# Reading a nanobody interface on NifB, side chain by side chain

Our starting design is a nanobody of 120 residues, modelled with its CDRs and part of its framework against the bacterial FeMo cofactor biosynthesis protein NifB, possibly just one domain of it. Everything I say about binding is a prediction drawn from computed structures, with nothing measured.

The target: MKVAFATQDLRRVDAHFGWAKNIAIYDVAPSGHVFLKAVEFEGDLKEDGDDDKLAPKIEAIKDCAILYVAAIGGAGAARVVANNIHPIKVNKPENILALLEKLERVLKGTPPPWLRKALAKDQRRTFEFDE

The starting nanobody: QVQLQESGGGLVQAGGSLRLSCAASGSFKEIYQQGWYRQAPGKQRELLASIFLGKYPSYADSVKDRFTISRDNAKNTVYLQINSLKPEDTAVYYCNSAVQLPSGTFGNYWGQGTQVTVSS

Backbone model:
């Protein structure tokens, strides 16, 4: 399943969704993860209430099942949920690799209801082979 | 674009060690993440270790005490040191690199695999 992370430095979830400099995207399975890409956004680091500024971020994550953020506004959250993406707010900056390890352990065990719903969205293979 | 060449596999006795290498060549802007995976017959390919920007390693719980990932930035080569090998470590070992191309497009590139066989 594809998982997105709002991040300034590509290492930590430390960004408000509307102001994130980057969104990092991984493919995640019980057997591990693969980094897919990072999408950069313009240097405007503040949300000014213009809904069009969220559209590129929503498009970048439309295939993702989960979005990790440090914060998200009500309008942003509503649009994320409308795309069948489960937003998760972290209470403090956390390392993306540590979150991936936790998610992998949960996927190996009995996933909670919200995660079972997120898995039902993603029916594709979790790893890609070259060529 | 980008090619990965794996080496260092072979036949080794239980308790032994190997150092696997994965050399990257071609044209790229940045290598964001490099990982080592293995696939035993009849099993899914599993992630063993990854390194982000050549500095931040992560390990699967099953191997974290025996395996070490590192990168030689000057050679664009990632290594996996595999110690205290057991017969259950027998598999094909693959490297992967998540790369940003000069165009800005991202790609995941896999090596062809190197066989590791651990005899009892």
């Amino acid at each position: 399943m594809k998982v997105a992370f709002a991040t300034q430095d590509l290492r930590r979830v430390d960004a408000h969704f509307g102001w994130a400099k980057n969104i990092a995207i991984y493919d995640v399975a019980p057997s591990g993860h693969v980094f897919l890409k990072a999408v950069e956004f313009e240097g405007d680091l503040k949300e000014d209430g213009d809904d069009d500024k969220l559209a590129p971020k929503i498009e970048a994550i439309k295939d993702c099942a989960i979005l990790y953020v440090a914060a998200i506004g009500g309008a942003g959250a509503a649009r994320v949920v409308a795309n069948n993406i489960h937003p998760i707010k972290v209470n403090k900056p956390e390392n993306i690799l540590a979150l991936l390890e936790k998610l992998e352990r949960v996927l190996k065990g009995t996933p909670p209801p919200w995660l079972r719903k997120a898995l039902a969205k993603d029916q594709r293979r979790t790893f890609e082979f070259d060529e | 674009q980008v090619q990965l060449q794996e080496s260092g596999g072979g036949l080794v006795q239980a308790g032994g060690s190997l150092r696997l290498s994965c050399a990257a060549s071609g044209s790229f802007k940045e290598i964001y993440q490099q990982g080592w995976y293995r696939q035993a017959p009849g099993k899914q390919r599993e992630l063993l270790a990854s390194i982000f920007l050549g500095k931040y390693p992560s390990y699967a719980d099953s191997v974290k005490d025996r395996f070490t990932i590192s990168r030689d930035n000057a050679k664009n080569t990632v290594y996996l040191q595999i110690n205290s090998l057991k017969p259950e470590d027998t598999a094909v070992y693959y490297c992967n690199s998540a790369v940003q191309l000069p165009s800005g497009t991202f790609g995941n590139y896999w090596g062809q695999g190197t066989q590791v066989t651990v005899s009892s």

Numbering runs sequentially along each chain, without an antibody scheme. The nanobody lies along the target strand that carries H33 to A38. Binder Q33 and N108 hydrogen-bond to the backbone of target F35, while binder Y32, F52, A98 and F106 gather around that residue. From the framework, Y37 and L47 bond to the backbone of target H33 and S31, respectively. In CDR2, F52 and Y56 meet the target loop holding L10 and R11, and S58 reaches E101 on a target helix.

A script chooses the substitutions, which are always in the binder. Each design is built on the running best and compared with it.

## 1. Q33→I

With Q33→I in CDR1, predicted affinity falls. Glutamine hydrogen-bonds to the backbone of target F35, whereas isoleucine can only lean against F35 and Y26. Binder F52 also loses touch with target F35, and binder F106 with target K37. Greasy contact apparently does not repay the lost polar bond, so we keep the start.

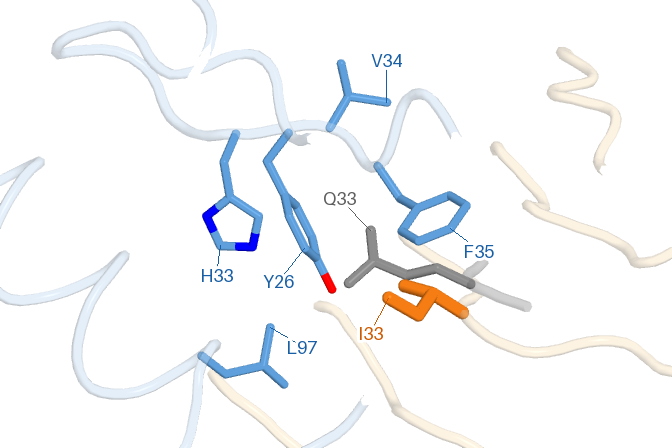
Q33→I near target Y26, H33 and F35, with the old side chain gray, the new one orange and target residues blue. Each close-up shows one of several predicted models, with close polar atoms joined by dashes; the text follows the consensus of the predictions, so the two can differ.

## 2. F106→H

F106→H in CDR3 makes the design much less likely to bind, by the model. Phenylalanine lies across target F35, K37 and A38. Histidine is smaller and more polar, and may cover that patch poorly here, but the model cannot place this variant reliably, so we have no new contacts to inspect.

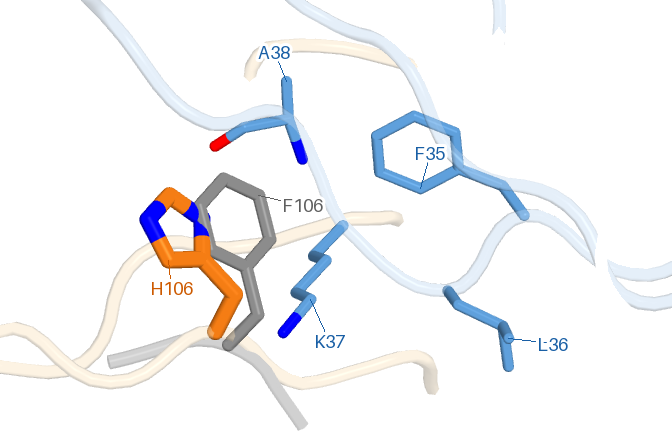
F106→H beside target F35, L36, K37 and A38.

## 3. S58→K and N108→G

Together, S58→K in CDR2 and N108→G in CDR3 are expected to hurt badly. Serine bonds to target E101, and asparagine to the backbone of target F35. Glycine has no side chain to offer, and lysine, though opposite in charge to E101, is far longer than serine. The complex becomes uncertain, and we cannot divide the blame.

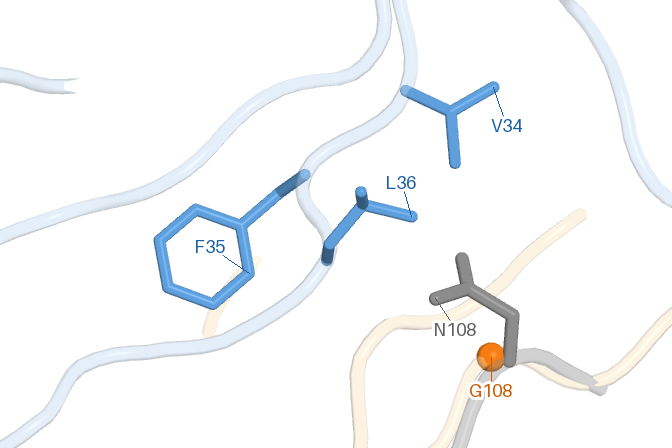
N108→G near target V34, F35 and L36, with the variant laid onto the earlier design's pose.

## 4. S58→E

S58→E lowers predicted affinity. The hydrogen bond to target E101 disappears, and glutamate rests against target L97 instead. We have traded a small hydrogen-bond donor for a longer acid near another acid, which plausibly explains the loss. The start remains the running best.

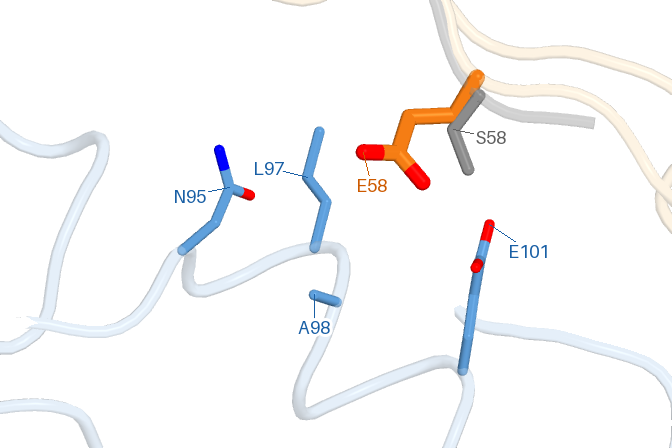
S58→E with target N95, L97, A98 and E101.

## 5. S50→A and F52→V

Predicted affinity decreases sharply with S50→A and F52→V, both in CDR2. Serine only grazes target H33, and alanine makes no lasting contact. Phenylalanine spans target L10, R11 and F35, while valine reaches just L97. Binder Q33 picks up a bond to target Y26, but that does not compensate. The missing ring is my suspect, though the pair does not isolate it.

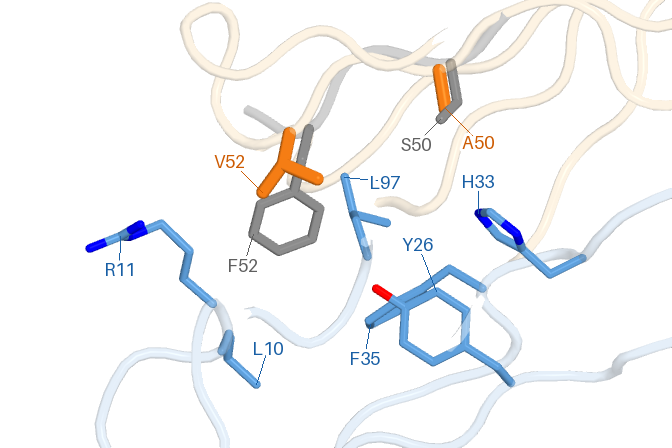
S50→A and F52→V among target L10, R11, Y26, H33, F35 and L97.

## 6. F52→K

F52→K is expected to hurt severely. The model no longer settles on an arrangement for the complex. Lysine would bring a flexible, positive chain to a place where a flat ring meets target L10, F35 and the positive R11. Taken with the valine design, this suggests that the position favors a large hydrophobic surface.

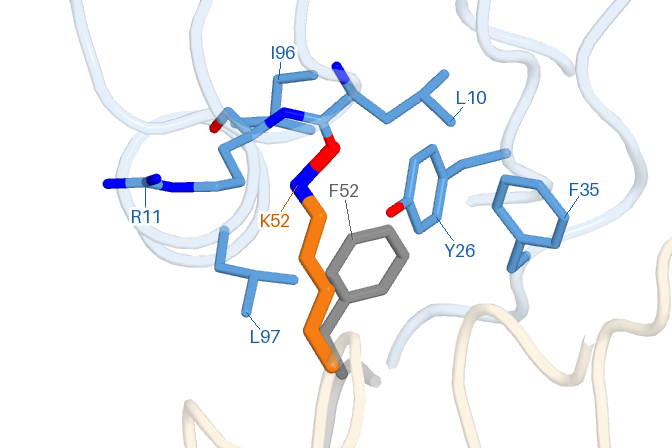
F52→K near target L10, R11, Y26, F35, I96 and L97.

## 7. P57→T

With P57→T in CDR2, predicted affinity rises. Proline has no persistent contact, and threonine merely brushes target L97 and E101, so the interesting changes lie elsewhere. Binder Y32 gains a hydrogen bond to the backbone of target L10, Q33 gains one to target Y26, and L53 meets target R11. Meanwhile, binder Q33 and F52 stop resting against target F35, and F52 also leaves target L10.

Proline restricts the backbone, so replacing it may let the loop and its neighbors settle differently. We carry T57 forward in a new running best.

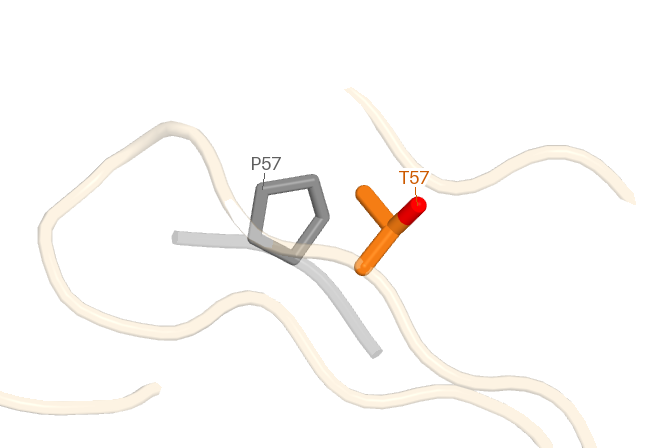
P57→T, with no target residue close enough to be drawn.

## 8. S58→H and F106→H

Combining S58→H with F106→H makes binding far less likely, by the model. In the running best, S58 nestles against target L97 and bonds to E101, while F106 covers target L10, F35 and A38. Histidine adds bulk at the first site and polarity at the second. No dependable pose emerges, and either change could be responsible.

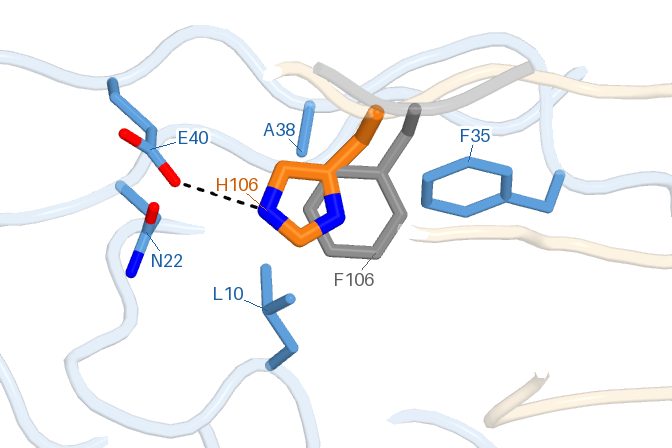
F106→H with target L10, N22, F35, A38 and E40.

## 9. Q100→K and T105→N

Q100→K and T105→N, both in CDR3, leave predicted affinity about the same. Neither original residue holds a consistent contact, and N105 does not either. Lysine does form a salt bridge with target E40, while binder F52 loses contact with target R11. These may offset one another, but an attractive new contact evidently guarantees nothing. The running best stays as it is.

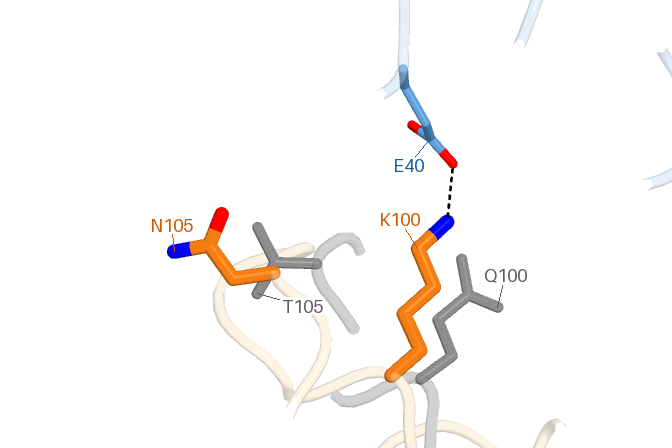
Q100→K and T105→N, with target E40.

## 10. F106→H

F106→H alone, now alongside T57, sends predicted affinity steeply down. We give up the phenylalanine that covers target L10, F35 and A38, and the model again finds no trustworthy placement. With the rest of the binder as it stands, that nonpolar patch seems to need the more hydrophobic ring.

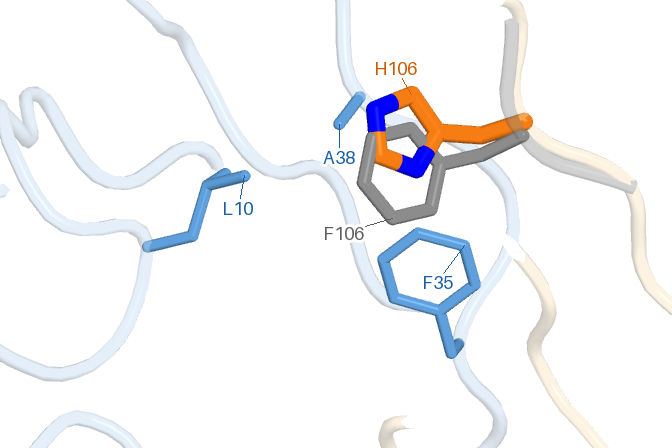
F106→H near target L10, F35 and A38, with the variant laid onto the earlier design's pose.

## 11. Q33→I

On this running best, Q33→I is expected to hurt a great deal. Glutamine now hydrogen-bonds to target Y26 and H33, and isoleucine replaces those bonds with nonpolar contact to target F35. Binder S50 gains a bond to target H33, and F52 returns to target L10, without rescuing the design. Both isoleucine designs point to the value of a side chain that can hydrogen-bond here.

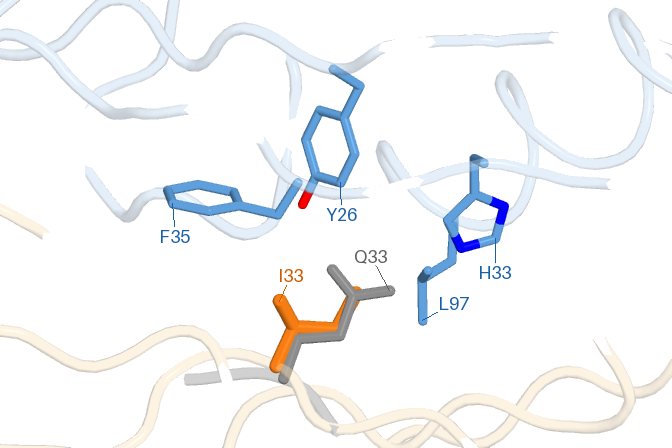
Q33→I among target Y26, H33, F35 and L97.

## 12. Y56→W and T57→N

Predicted affinity decreases with Y56→W and T57→N in CDR2. Tryptophan lies against target R11 just as tyrosine does, so the larger ring finds no new partner. Asparagine loses threonine's light touch on target L97 and E101. These small differences do not clearly explain the result, and we keep Y56 and T57.

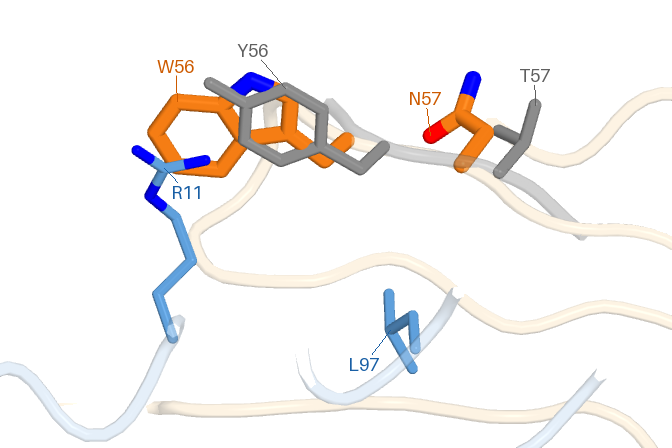
Y56→W and T57→N near target R11 and L97.

## 13. L53→F and F106→H

The pair L53→F in CDR2 and F106→H in CDR3 is expected to help. Leucine touches only target R11, while phenylalanine covers both L10 and R11. Histidine gives up target L10 and F35, stays against A38, and hydrogen-bonds to E40. Elsewhere, binder F52 moves from target R11 to Y26 and I96, and S50 bonds to target H33. Binder Y32 and Q33 lose their bonds to target L10 and H33, respectively.

Notice that histidine alone was strongly disfavored. Perhaps F53 takes over the covering of target L10, leaving H106 free to serve as a polar partner. We have not seen L53→F alone, so the credit goes to the pair, and both enter the running best.

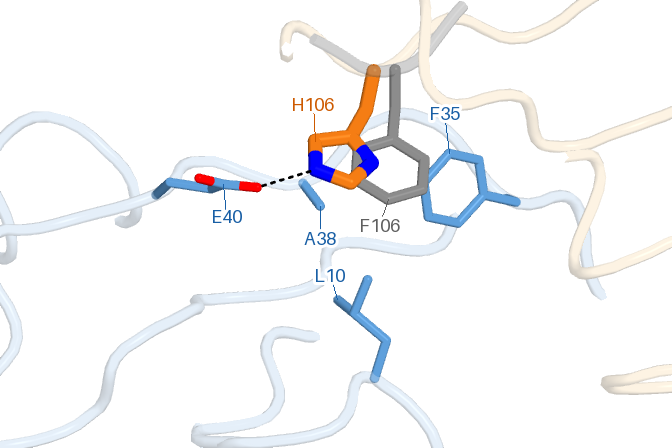
F106→H beside target L10, F35, A38 and E40.

## 14. S58→H

S58→H by itself brings a large fall in predicted affinity. Serine fits against target L97 and E101 and bonds to the latter, whereas the histidine variant cannot be positioned with any certainty. Histidine can also donate a hydrogen bond, so I suspect its size and geometry suit this spot beside the helix poorly.

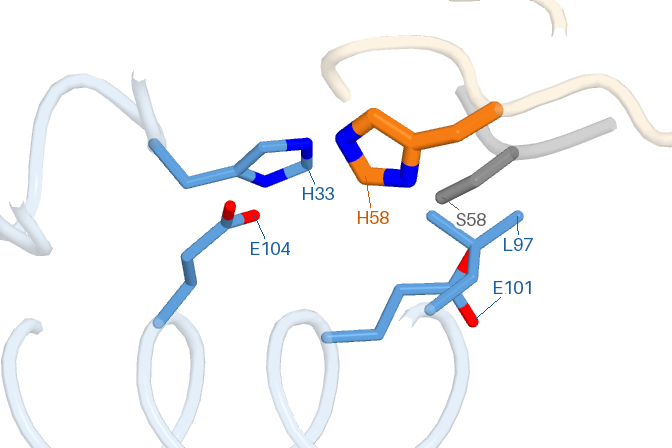
S58→H with target H33, L97, E101 and E104.

## 15. Q100→K

With Q100→K alone, predicted affinity increases. Glutamine now hydrogen-bonds to target E40, and lysine turns that contact into a salt bridge. Charge attraction is the natural explanation, although the same bridge brought no net gain in design 9. That design also carried N105 and lacked F53 and H106, so context may matter. K100 joins the running best.

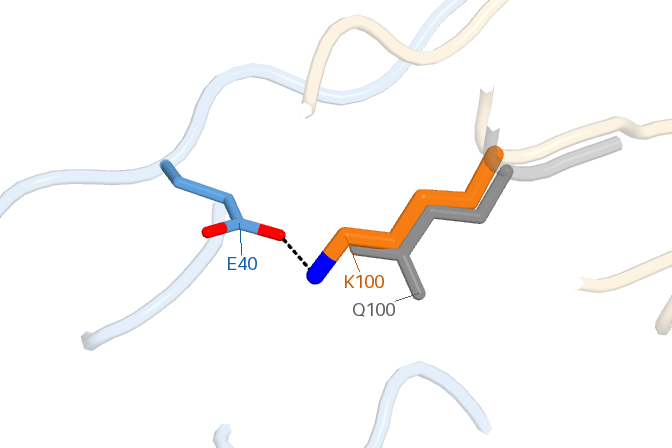
Q100→K beside target E40.

## 16. A98→S

A98→S in CDR3 makes the design much less likely to bind, by the model. Alanine's methyl group sits against target F35. Serine adds just a hydroxyl, yet the predicted complex becomes unreliable. A polar group may be costly against that ring if it finds no bonding partner, so alanine stays.

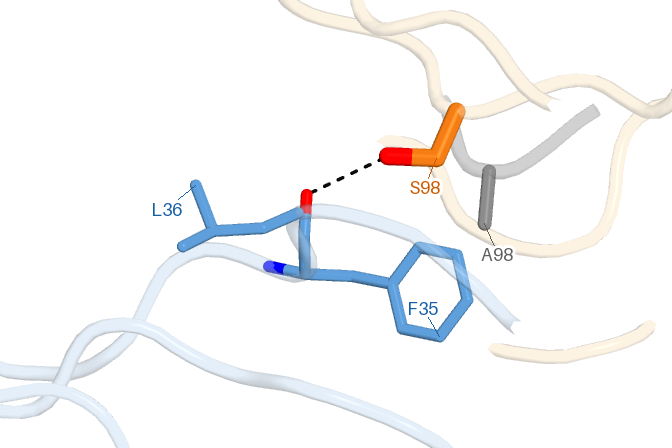
A98→S near target F35 and L36.

## 17. Y56→L and S58→V

Predicted affinity falls a long way with Y56→L and S58→V. Leucine removes the aromatic face that lies against target R11, and valine cannot make serine's bond to target E101. The model offers no convincing pose, and we cannot tell how much each substitution costs.

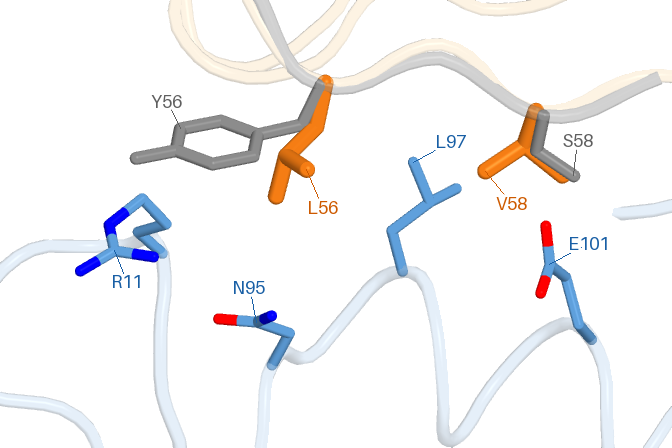
Y56→L and S58→V near target R11, N95, L97 and E101, with the variant laid onto the earlier design's pose.

## 18. S58→L

S58→L is expected to hurt greatly. Leucine keeps contact with target L97 and reaches R11, but loses E101, and the whole binder shifts. Binder Q33 leaves target Y26 for F35, and Y32 loses target L10. New bonds from binder Y37 and Q44 to the backbone of target F35 and P30 do not make up for it. The larger, nonpolar side chain seems incompatible with the earlier fit.

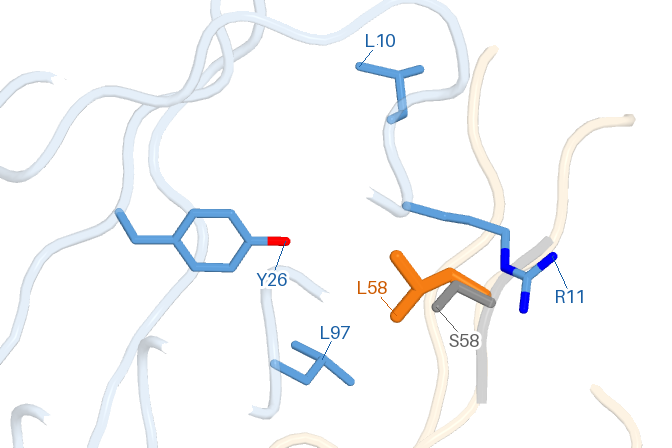
S58→L among target L10, R11, Y26 and L97, with the old binder laid onto the new pose.

## What this target wants from a binder

The overall best is design 15, which carries L53→F, P57→T, Q100→K and F106→H. Its predicted affinity is far above that of the start, and the model is confident of its interface.

Its sequence: QVQLQESGGGLVQAGGSLRLSCAASGSFKEIYQQGWYRQAPGKQRELLASIFFGKYTSYADSVKDRFTISRDNAKNTVYLQINSLKPEDTAVYYCNSAVKLPSGTHGNYWGQGTQVTVSS

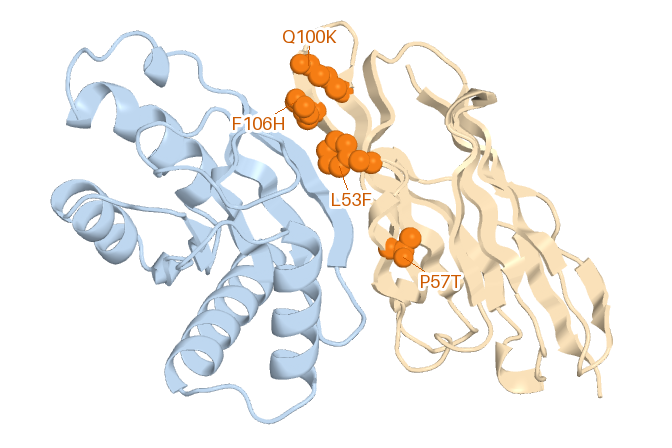
The whole final complex, with the target pale blue, the binder pale orange and side chains that differ from the start as orange spheres.

The predictions favor a binder that hydrogen-bonds along the target's strand and covers the hydrophobic residues nearby. Binder Y37, L47 and N108 hold the target backbone, while Y32 and the small, nonpolar A98 sit against target F35. Binder position 33 favors a polar amide, which finally bonds to target Y26 and the backbone of L10.

In CDR2, the favored arrangement has aromatic rings: F52 against target Y26, I96 and L97, F53 over target L10 and R11, and Y56 beside R11. Threonine is preferred to proline at binder position 57. Position 58 favors a small hydroxyl bonding to target E101, and every design with a larger replacement fares worse.

Target E40 is best served by the positive binder K100 and the polar H106, with that histidine favored only in the company of F53. The predictions argue against bulk or negative charge at binder position 58, lysine at 52, a hydroxyl at 98, and trading the hydrogen bonds of Q33 for nonpolar contact.